# Nanobody substitutions against cyanate hydratase

The target is cyanate hydratase from Hyphomicrobiales: MSNVTSLNATDAGPAPLMSKLEMTELVMAAKFTKGLSWKEISEAAGMSDVFVVSACLGQNTLPKEAAAKVAAVLGLGNRTKDVEIALQLPPKKGQEAETVSKDPLIYRFFEITYVYGDTIKELIHEEFGDGIMSAIDFDLKVERVANPKGDRVQVTMSGKFLPYNQW

The starting nanobody binder, numbered sequentially along its chain: QVQLQESGGGLVQPGGSLRLSCAASGRTSGTVSVSWFRQAPGKEREFVAVALWSTGKTFYADSVQGRFTVSRDDAKNTVYLQMNSLKPEDTAVYYCAIERLAGAFDYDVYWGQGTQVTVSA

The two are predicted to dock like this:
């Protein structure tokens, strides 16, 4: 006969916070089973799809109201509050810089791919399916965009989508 | 800039119904979603519902699923929250919020003033 080894959850002491990895696993599973697009999730959050996807992958922090909307849209039952809290926690942003350029400007582009590479991959896969973006059939622009708060560097990349071939 | 005016709150008996309105004026182009939040005394503001502008899809908090319905009238620039089978725990100030693209990558959120809903015998 099994014994009751604990009282209710409130008597067991504080529960640990959900890890970013567990949060991401729950988010990805819910998104898939509910057939939700990142566009729909980001529209509900009222934030760019890049930023929302990054946060769901554990790489950014959502404001409280946005986190509540994202968690509710995903419909995570008794895990909804845990995911809502996890979306608000700051990520650990680190780098293994030994394999990247030492030039500060160029390093920023490596940092972008380290922080946002998986986010970009998720968006490309949703739009195009499994494959890569060509760096040979490829256009790149660098522009100054005027802004009252300081001009912006705009880098535009456009490469042909190459679906994976079966070998 | 967007201005939001909620209306339709009031006192209602348990099991009753109310319809809240959120009338938007000003620059509403670029709206991506409209949401409802509520705040009971001594509690944090909580999510109630959200409607996506482009598809019309709606999503609800578990506590109101099946009882509350969001709808909209584009001609009047108005979003509604139909609240049925009201319970005392639905007592709160209800706020609407609009999420809007302000630029290529910027989002603005605009909040209404709130309308009181009281559910009591």
């Amino acid at each position: 006969m099994s014994n009751v080894t604990s009282l209710n959850a409130t008597d067991a002491g504080p529960a640990p916070l959900m890890s970013k990895l567990e949060m991401t696993e729950l988010v990805m599973a819910a998104k898939f089973t509910k057939g939700l697009s990142w566009k729909e999730i980001s529209e509900a959050a009222g934030m760019s799809d890049v930023f929302v996807v990054s946060a769901c992958l554990g790489q950014n922090t959502l404001p409280k109201e946005a986190a509540a909307k994202v968690a509710a849209v995903l419909g995570l039952g008794n895990r909804t509050k845990d995911v809502e809290i996890a979306l608000q926690l700051p990520p650990k942003k680190g780098q293994e810089a030994e394999t990247v350029s030492k030039d500060p400007l160029i390093y920023r582009f490596f940092e972008i791919t380290y922080v946002y590479g998986d986010t970009i991959k998720e968006l490309i896969h949703e739009e195009f399916g499994d494959g890569i973006m060509s760096a040979i059939d490829f256009d790149l622009k660098v522009e100054r965009v005027a802004n009252p708060k300081g001009d912006r560097v705009q880098v535009t990349m456009s490469g042909k989508f190459l679906p994976y071939n079966q070998w | 800039q967007v201005q939001l005016q909620e209306s339709g709150g009031g006192l209602v008996q348990p099991g009753g119904s109310l319809r809240l309105s959120c009338a938007a004026s000003g620059r509403t182009s670029g709206t991506v979603s409209v949401s409802w939040f509520r705040q009971a005394p001594g509690k944090e503001r909580e999510f109630v519902a959200v409607a996506l502008w482009s598809t019309g899809k709606t999503f609800y908090a578990d506590s109101v699923q099946g009882r509350f319905t969001v709808s909209r009238d584009d001609a009047k620039n108005t979003v509604y929250l139909q609240m049925n089978s009201l319970k005392p725990e639905d007592t709160a100030v209800y706020y609407c919020a609009i999420e809007r693209l302000a630029g290529a990558f910027d989002y603005d959120v605009y909040w209404g003033q709130g309308t009181q809903v009281t559910v009591s015998a």

Every structure and every effect on binding described here is a computational prediction, not a measurement.

## Trial 1: S33M and L52Y

What happens when the starting binder takes S33M in CDR1 and L52Y in CDR2?

The pair is computed to be unfavorable, so the start remains the running best. Ser33 originally hydrogen-bonds to the backbone of target Glu43, while Leu52 rests against target Glu40, Glu43 and Ala44. The variant cannot be placed reliably, perhaps because methionine lacks the hydroxyl or tyrosine crowds this helix.

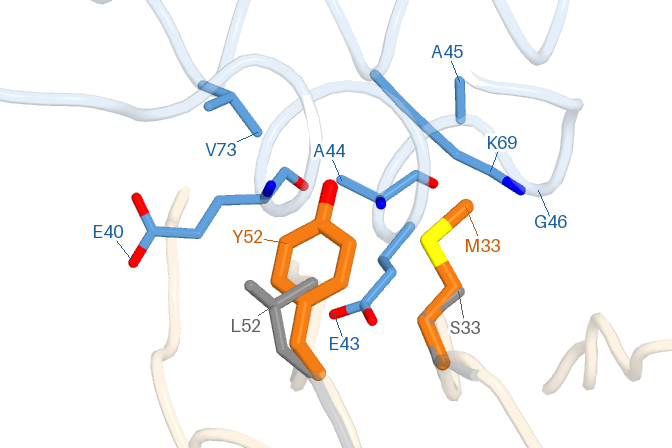
L52Y and S33M overlaid on the earlier pose near target Glu40, Glu43 and Ala44, with old side chains gray, new ones orange and target residues blue. Here and below, any dashes link polar atoms that lie close in one sampled model; the text follows the consensus of the predictions, so the two can differ.

## Trial 2: S33A and Y107F

How does the binder fare with S33A in CDR1 and Y107F in CDR3?

This combination is computed to be unfavorable and is dropped. Tyr107 lies along the target's Gly46–Ser48 loop and hydrogen-bonds to the Met47 backbone. Each substitution removes a bonding hydroxyl, and either loss could explain why no dependable pose emerges.

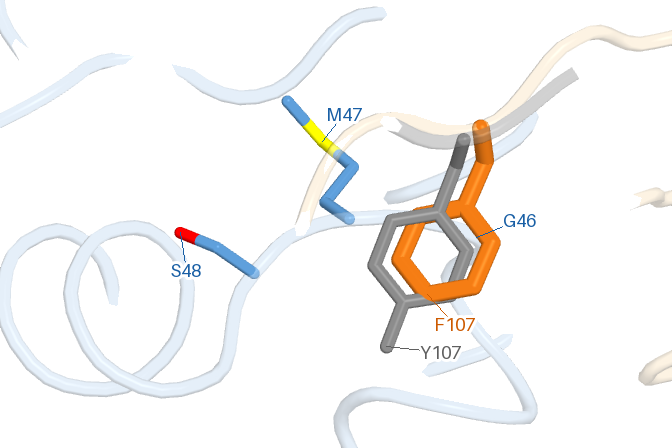
Y107F beside target Gly46, Met47 and Ser48.

## Trial 3: S54Q and E99Y

What follows from S54Q in CDR2 together with E99Y in CDR3?

The result is computed to be unfavorable, and neither is kept. Binder Ser54 hydrogen-bonds to target Glu43, and binder Glu99 touches target Gly46 and forms a salt bridge with Lys69. Glutamine can still donate a hydrogen bond, but tyrosine cannot supply the negative charge, a plausible reason for the variant's uncertain placement.

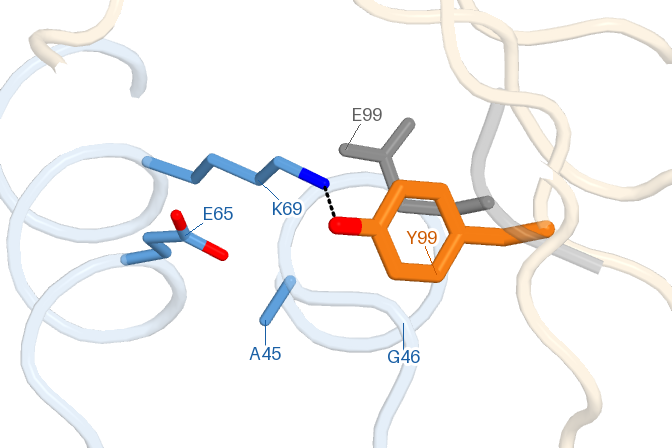
E99Y near target Gly46, Glu65 and Lys69.

## Trial 4: V34A and L52I

What is the effect of V34A in CDR1 combined with L52I in CDR2?

The pair is computed to be about neutral, leaving the running best unchanged. Position 34 has no consistent target contact either way. Ile52 keeps leucine's contacts with target Glu40 and Ala44 but loses Glu43. Binder Thr55 gains contact and a hydrogen bond with target Glu40, while binder Tyr107 leaves target Ser48. Gains and losses may roughly cancel.

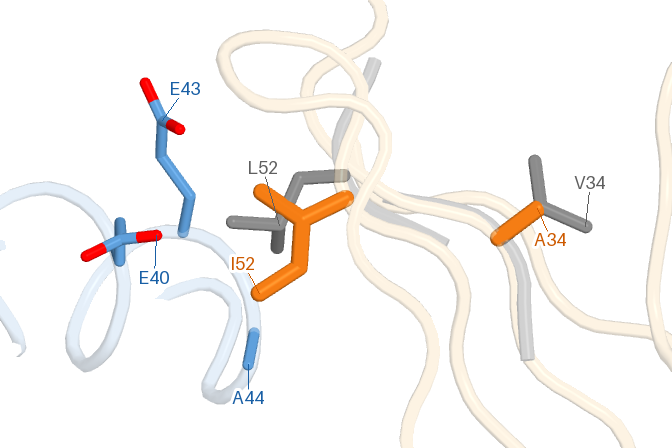
L52I and V34A with target Glu40, Glu43 and Ala44.

## Trial 5: S33E and S35P

How do S33E and S35P, both in CDR1, affect the design?

Together they are computed to be unfavorable and are discarded. Glutamate replaces the binder's hydrogen-bond donor with a negative charge near target Glu43. Ser35 only grazes target Lys69, but proline there could distort the binder's backbone. Either might account for the lack of a settled pose.

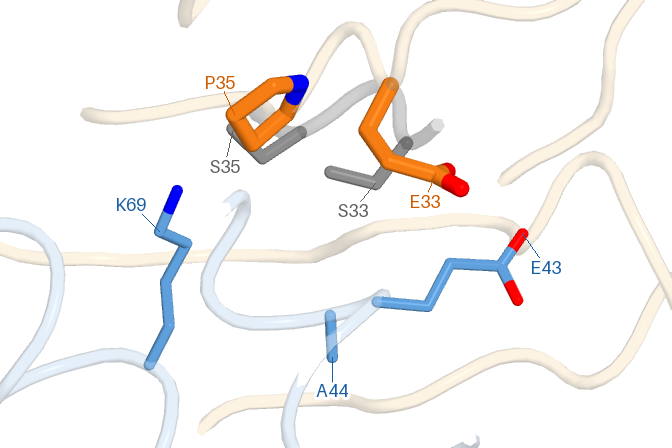
S33E and S35P near target Glu43, Ala44 and Lys69.

## Trial 6: L52M and Y107I

What comes of pairing L52M in CDR2 with Y107I in CDR3?

The change is computed to be unfavorable, so the start stands. Methionine stays hydrophobic but is more flexible than the leucine against the target's Glu40–Ala44 stretch. Isoleucine gives up both the ring along the target's Gly46–Ser48 loop and the hydroxyl that bonds to Met47. With no trustworthy pose, the cause stays open.

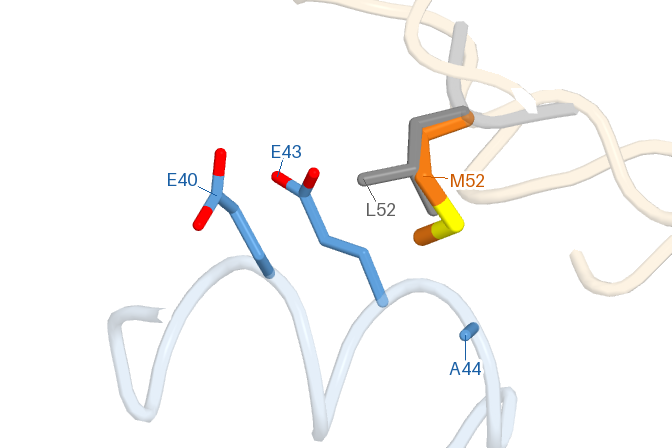
L52M overlaid on the earlier pose beside target Glu40, Glu43 and Ala44.

## Trial 7: S54D and E99R

What do S54D in CDR2 and E99R in CDR3 do?

They are computed to be unfavorable and are not carried forward. Aspartate puts a negative charge where serine bonds to target Glu43, and arginine puts a positive one where glutamate pairs with target Lys69. Repulsion at either site could explain why the binder finds no clear position.

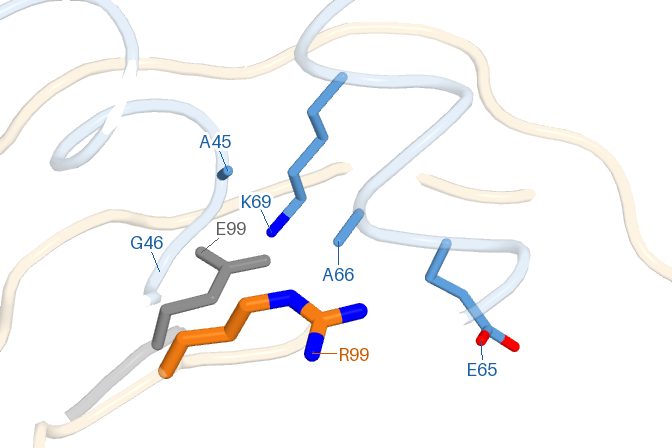
E99R near target Gly46, Glu65 and Lys69.

## Trial 8: A102R and G103S

How does the design respond to A102R and G103S in CDR3?

The pair is computed to be strongly favorable and becomes the running best. Neither original residue contacts the target steadily. Nor does Arg102, and Ser103 only brushes target Ser48 and Asp139.

Elsewhere, binder Leu101 now meets target Met47 and Ser48, and binder Val32 reaches target Gly46. Binder Tyr107 leaves target Gly46 and Ser48, and binder Lys57 loses its close packing with target Glu40. The benefit may come from a reshaped CDR3, though neither substitution can be credited alone.

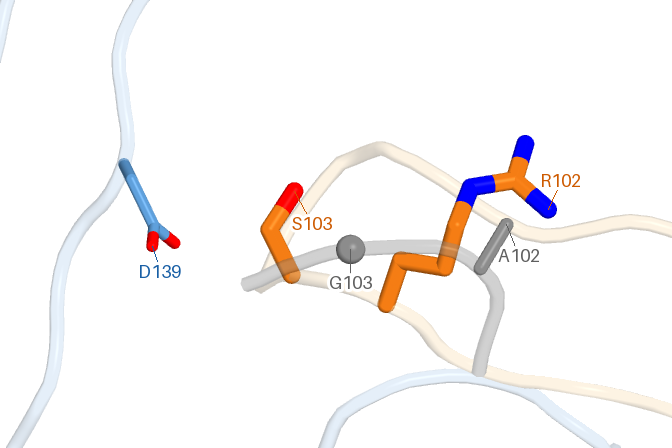
G103S and A102R with target Asp139, the old binder overlaid on the new pose.

## Trial 9: L52I and E99T

On this new running best, what results from L52I in CDR2 with E99T in CDR3?

The combination is computed to be strongly unfavorable and is dropped. No reliable pose remains. Isoleucine alters the shape against the target's Glu40–Ala44 stretch, and threonine removes the salt bridge to target Lys69. Since L52I was tolerated in trial 4, E99T is the likelier cause, although the background differs.

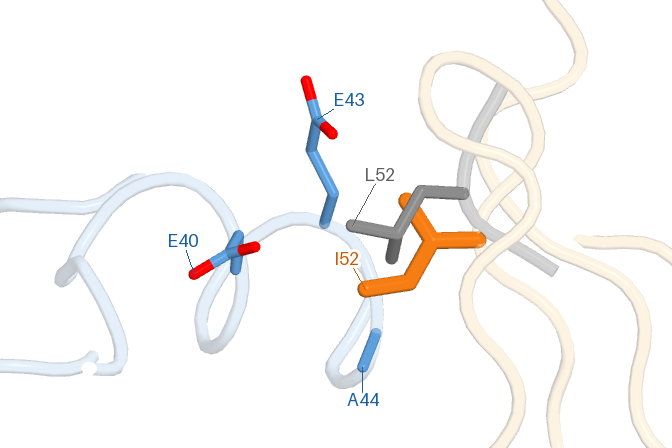
L52I beside target Glu40, Glu43 and Ala44.

## Trial 10: S33H and S35Q

What happens with S33H and S35Q in CDR1?

These substitutions are computed to be strongly unfavorable and are set aside. Both new residues can form hydrogen bonds, but they are larger than the serines beside the target's Glu43 backbone and Lys69. The variant's placement is unresolved, possibly because polarity cannot make up for the added bulk.

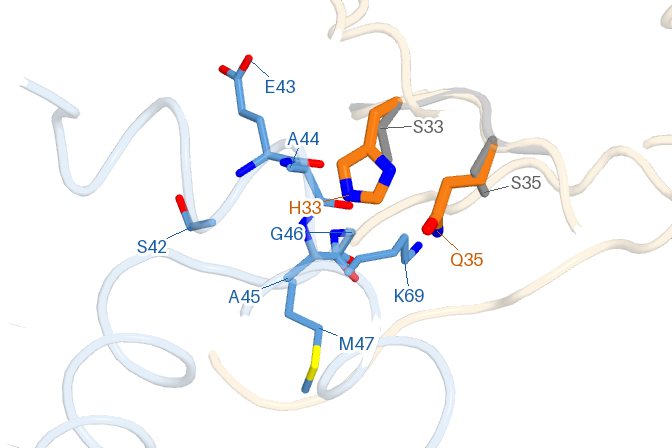
S33H and S35Q overlaid on the earlier pose near target Glu43, Gly46 and Lys69.

## Trial 11: V50Y and S54G

How do V50Y and S54G in CDR2 play out?

The outcome is computed to be strongly unfavorable, and the running best holds. Binder Val50 sits against target Ala44, where a tyrosine ring may not fit. Glycine removes the Ser54 hydroxyl, which in this background bonds to target Lys39 and Glu43. No convincing pose is found.

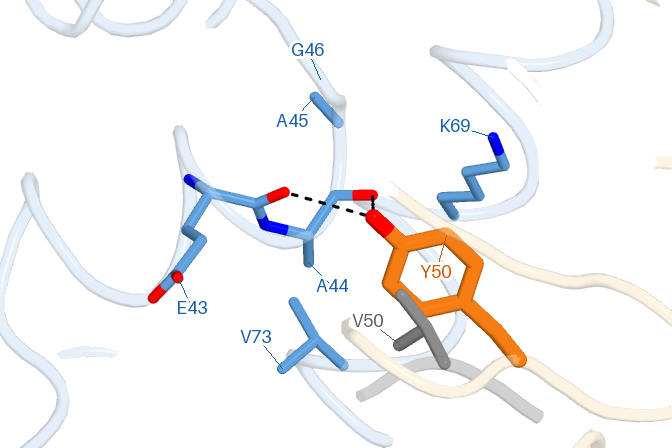
V50Y near target Ala44, Lys69 and Val73.

## Trial 12: L52R and S54D

What is the effect of L52R and S54D in CDR2?

The pair is computed to be strongly unfavorable and is discarded, with no dependable pose. Arginine might attract target Glu40 or Glu43, but it sacrifices leucine's compact hydrophobic fit by Ala44. Aspartate could likewise attract target Lys39 yet repel Glu43, both partners of the original serine.

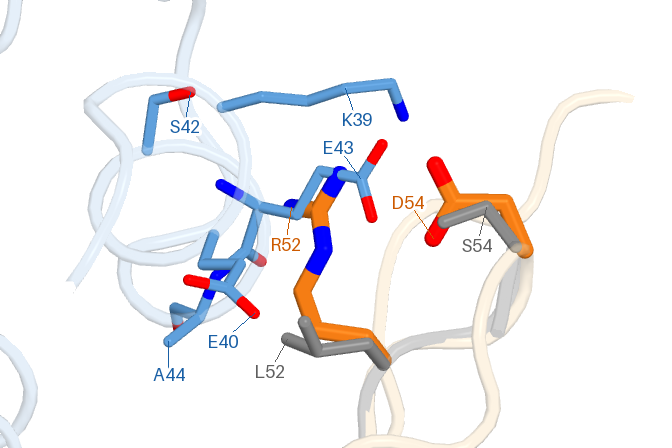
L52R and S54D overlaid on the earlier pose near target Lys39, Glu40, Glu43 and Ala44.

## Trial 13: S33V and L101P

How does the binder fare with S33V in CDR1 and L101P in CDR3?

This variant is computed to be strongly unfavorable and is not kept. Valine cannot reproduce serine's hydrogen bond to the target's Glu43 backbone. Proline removes the leucine lying against target Met47 and Ser48 and constrains CDR3. Either could leave the binder without a clear position, as seen here.

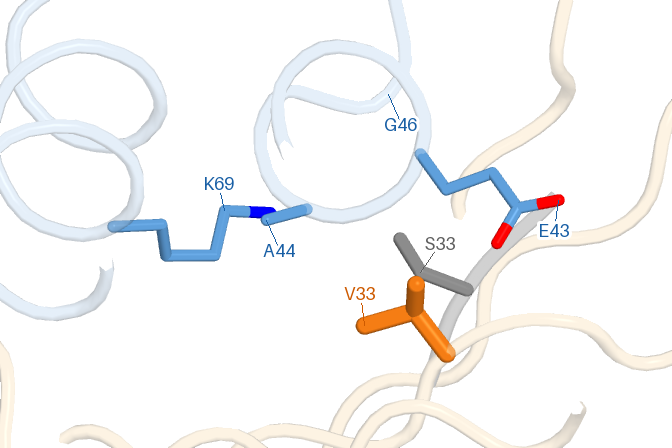
S33V near target Glu43, Ala44 and Gly46.

## Trial 14: L52I and A104G

What follows from L52I in CDR2 alongside A104G in CDR3?

The change is computed to be unfavorable, so neither is retained. Ile52 keeps target Glu43 and Ala44 but loses Glu40. The Ala104 backbone hydrogen-bonds to target Ser48 and Asp139, whereas Gly104 makes no lasting contact.

The contacts that binder Val32 and Leu101 gained in trial 8 vanish, although binder Phe47 reaches target Ala68 and binder Tyr107 regains target Gly46. Glycine has the same backbone bonding groups as alanine, so its flexibility may be loosening the loop.

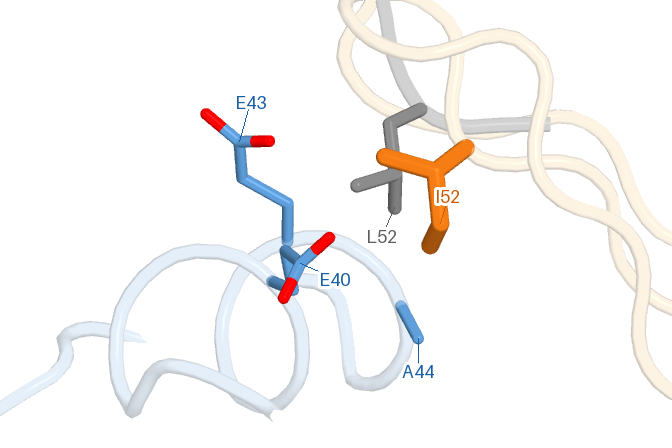
L52I with target Glu40, Glu43 and Ala44.

## Trial 15: S35V and F105Y

What comes of S35V in CDR1 with F105Y in CDR3?

Together they are computed to be strongly unfavorable and are dropped. Valine places a branched nonpolar group where serine skims target Lys69. Binder Phe105 nestles against target Phe51, Phe138 and Asp139, a largely aromatic site that may not accommodate an added hydroxyl. The pose becomes too uncertain to distinguish these explanations.

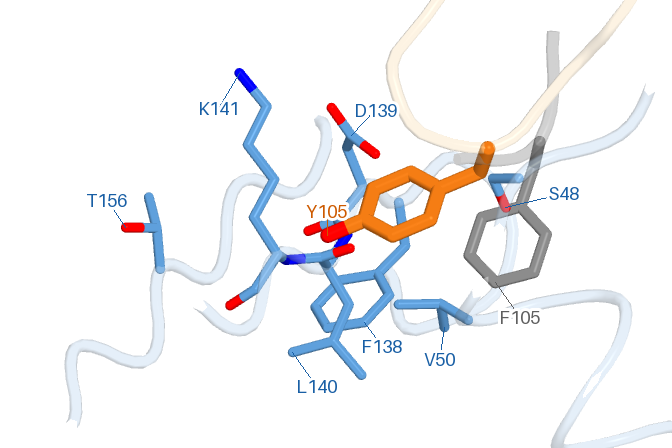
F105Y overlaid on the earlier pose near target Val50, Phe138 and Asp139.

## Trial 16: S54R and S103G

What do S54R in CDR2 and S103G in CDR3 change?

Their net effect is computed to be about neutral, and the running best stays. Arg54 trades serine's hydrogen bonds for packing against target Lys39 and Glu43. Its new salt bridge with Glu43 may be offset by the like charge of Lys39. Gly103 loses serine's faint contacts with target Ser48 and Asp139, suggesting Ser103 is dispensable unless Arg54 compensates.

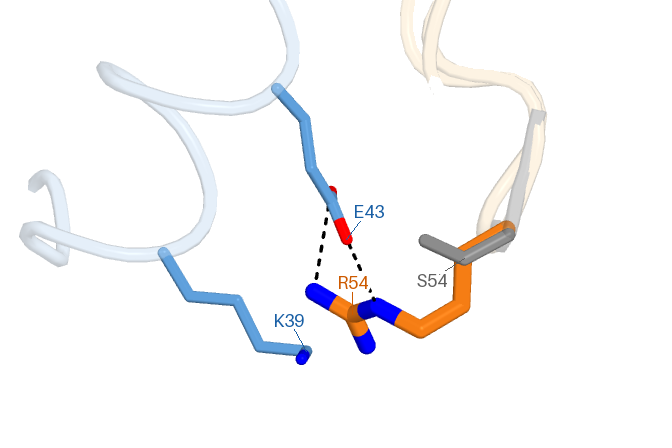
S54R beside target Lys39 and Glu43.

## Trial 17: F59D and E99I

How does the design respond to F59D in CDR2 and E99I in CDR3?

The combination is computed to be strongly unfavorable and is discarded. Aspartate replaces a ring resting on hydrophobic target Leu36 and Val73, while isoleucine removes the charge paired with target Lys69. Both look chemically mismatched, and the variant has no reliable placement.

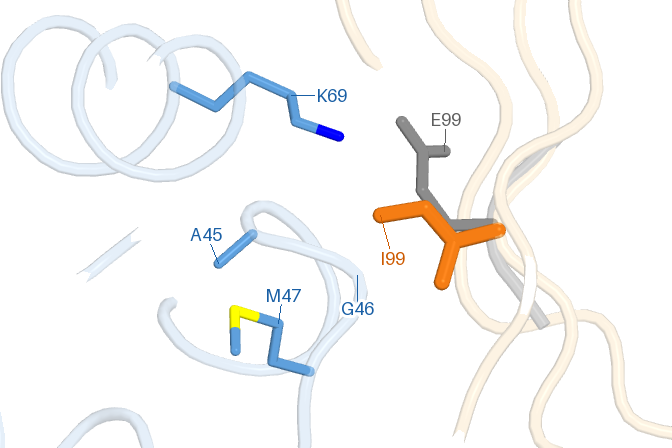
E99I overlaid on the earlier pose near target Gly46, Met47 and Lys69.

## Trial 18: W53R and V109S

What results from W53R in CDR2 together with V109S in CDR3?

The pair is computed to be strongly favorable and becomes the running best. Trp53 has no steady target contact, whereas Arg53 hydrogen-bonds to target Glu43 through its own backbone. Position 109 makes no consistent contact before or after.

Binder Ser54 adds a backbone bond to target Glu43, binder Ser33 switches from that residue's backbone to its side chain, and binder Phe59 reaches target Ala44. CDR2 may be settling better against the acidic helix, but the substitutions' separate contributions are unknown.

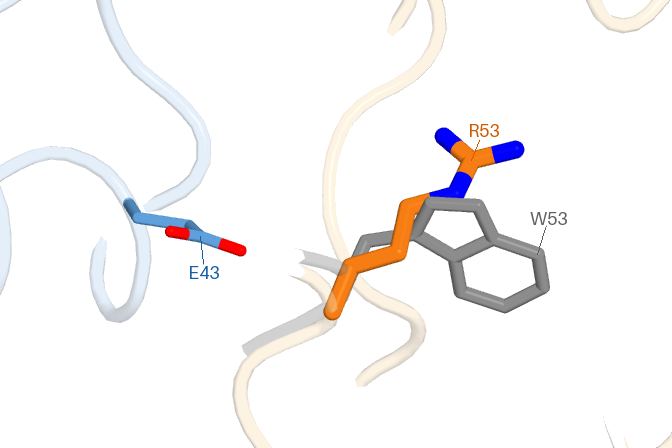
W53R beside target Glu43.

## The overall best design

The best design carries W53R, A102R, G103S and V109S: QVQLQESGGGLVQPGGSLRLSCAASGRTSGTVSVSWFRQAPGKEREFVAVALRSTGKTFYADSVQGRFTVSRDDAKNTVYLQMNSLKPEDTAVYYCAIERLRSAFDYDSYWGQGTQVTVSA

Relative to the start it is computed to be strongly favorable, with moderate confidence in the predicted interface.

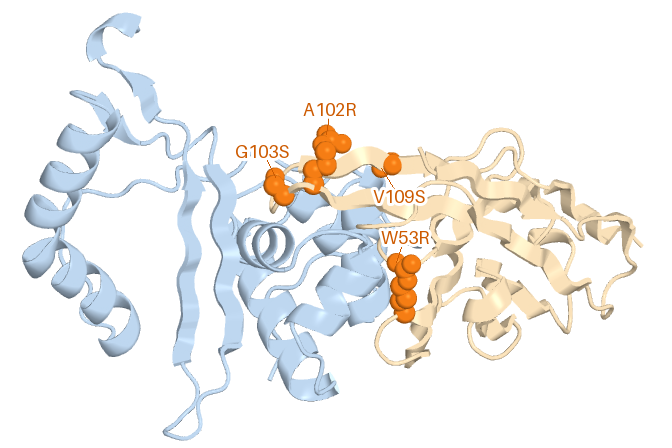
The final complex, with the target pale blue, the binder pale orange and side chains that differ from the start as orange spheres.

## What this target wants from a binder

Every trial changes two positions, so individual preferences are inferences.

Around target Glu43, the predictions favor hydrogen-bond donors: binder Ser33, Ser54 and the backbones of residues 53 and 54. Binder Lys57 pairs with target Glu40. Target Ala44 appears to suit compact hydrophobic residues such as binder Val50 and Leu52, while target Leu36 and Val73 suit the ring of binder Phe59.

At target Lys69, the predictions favor a negative charge at binder position 99 and a small polar residue at 35. The binder's framework also contributes: Phe37, Phe47 and Trp111 cover the helix bearing target Glu65, Lys69 and Ala72, and Glu44 pairs with target Lys64.

In CDR3, they favor Leu101 and Tyr107 against target Met47, Ala104 with its backbone bonded to target Ser48 and Asp139, and nonpolar Phe105 against target Val50 and Phe51.

The predictions argue against replacing binder Ser33, Ser35 or Glu99, adding bulk at 50 or 52, placing aspartate at 54 or 59, or putting proline at 101 or glycine at 104. Both favorable pairs instead change positions with no steady prior contact, preserving the residues that carry the interface.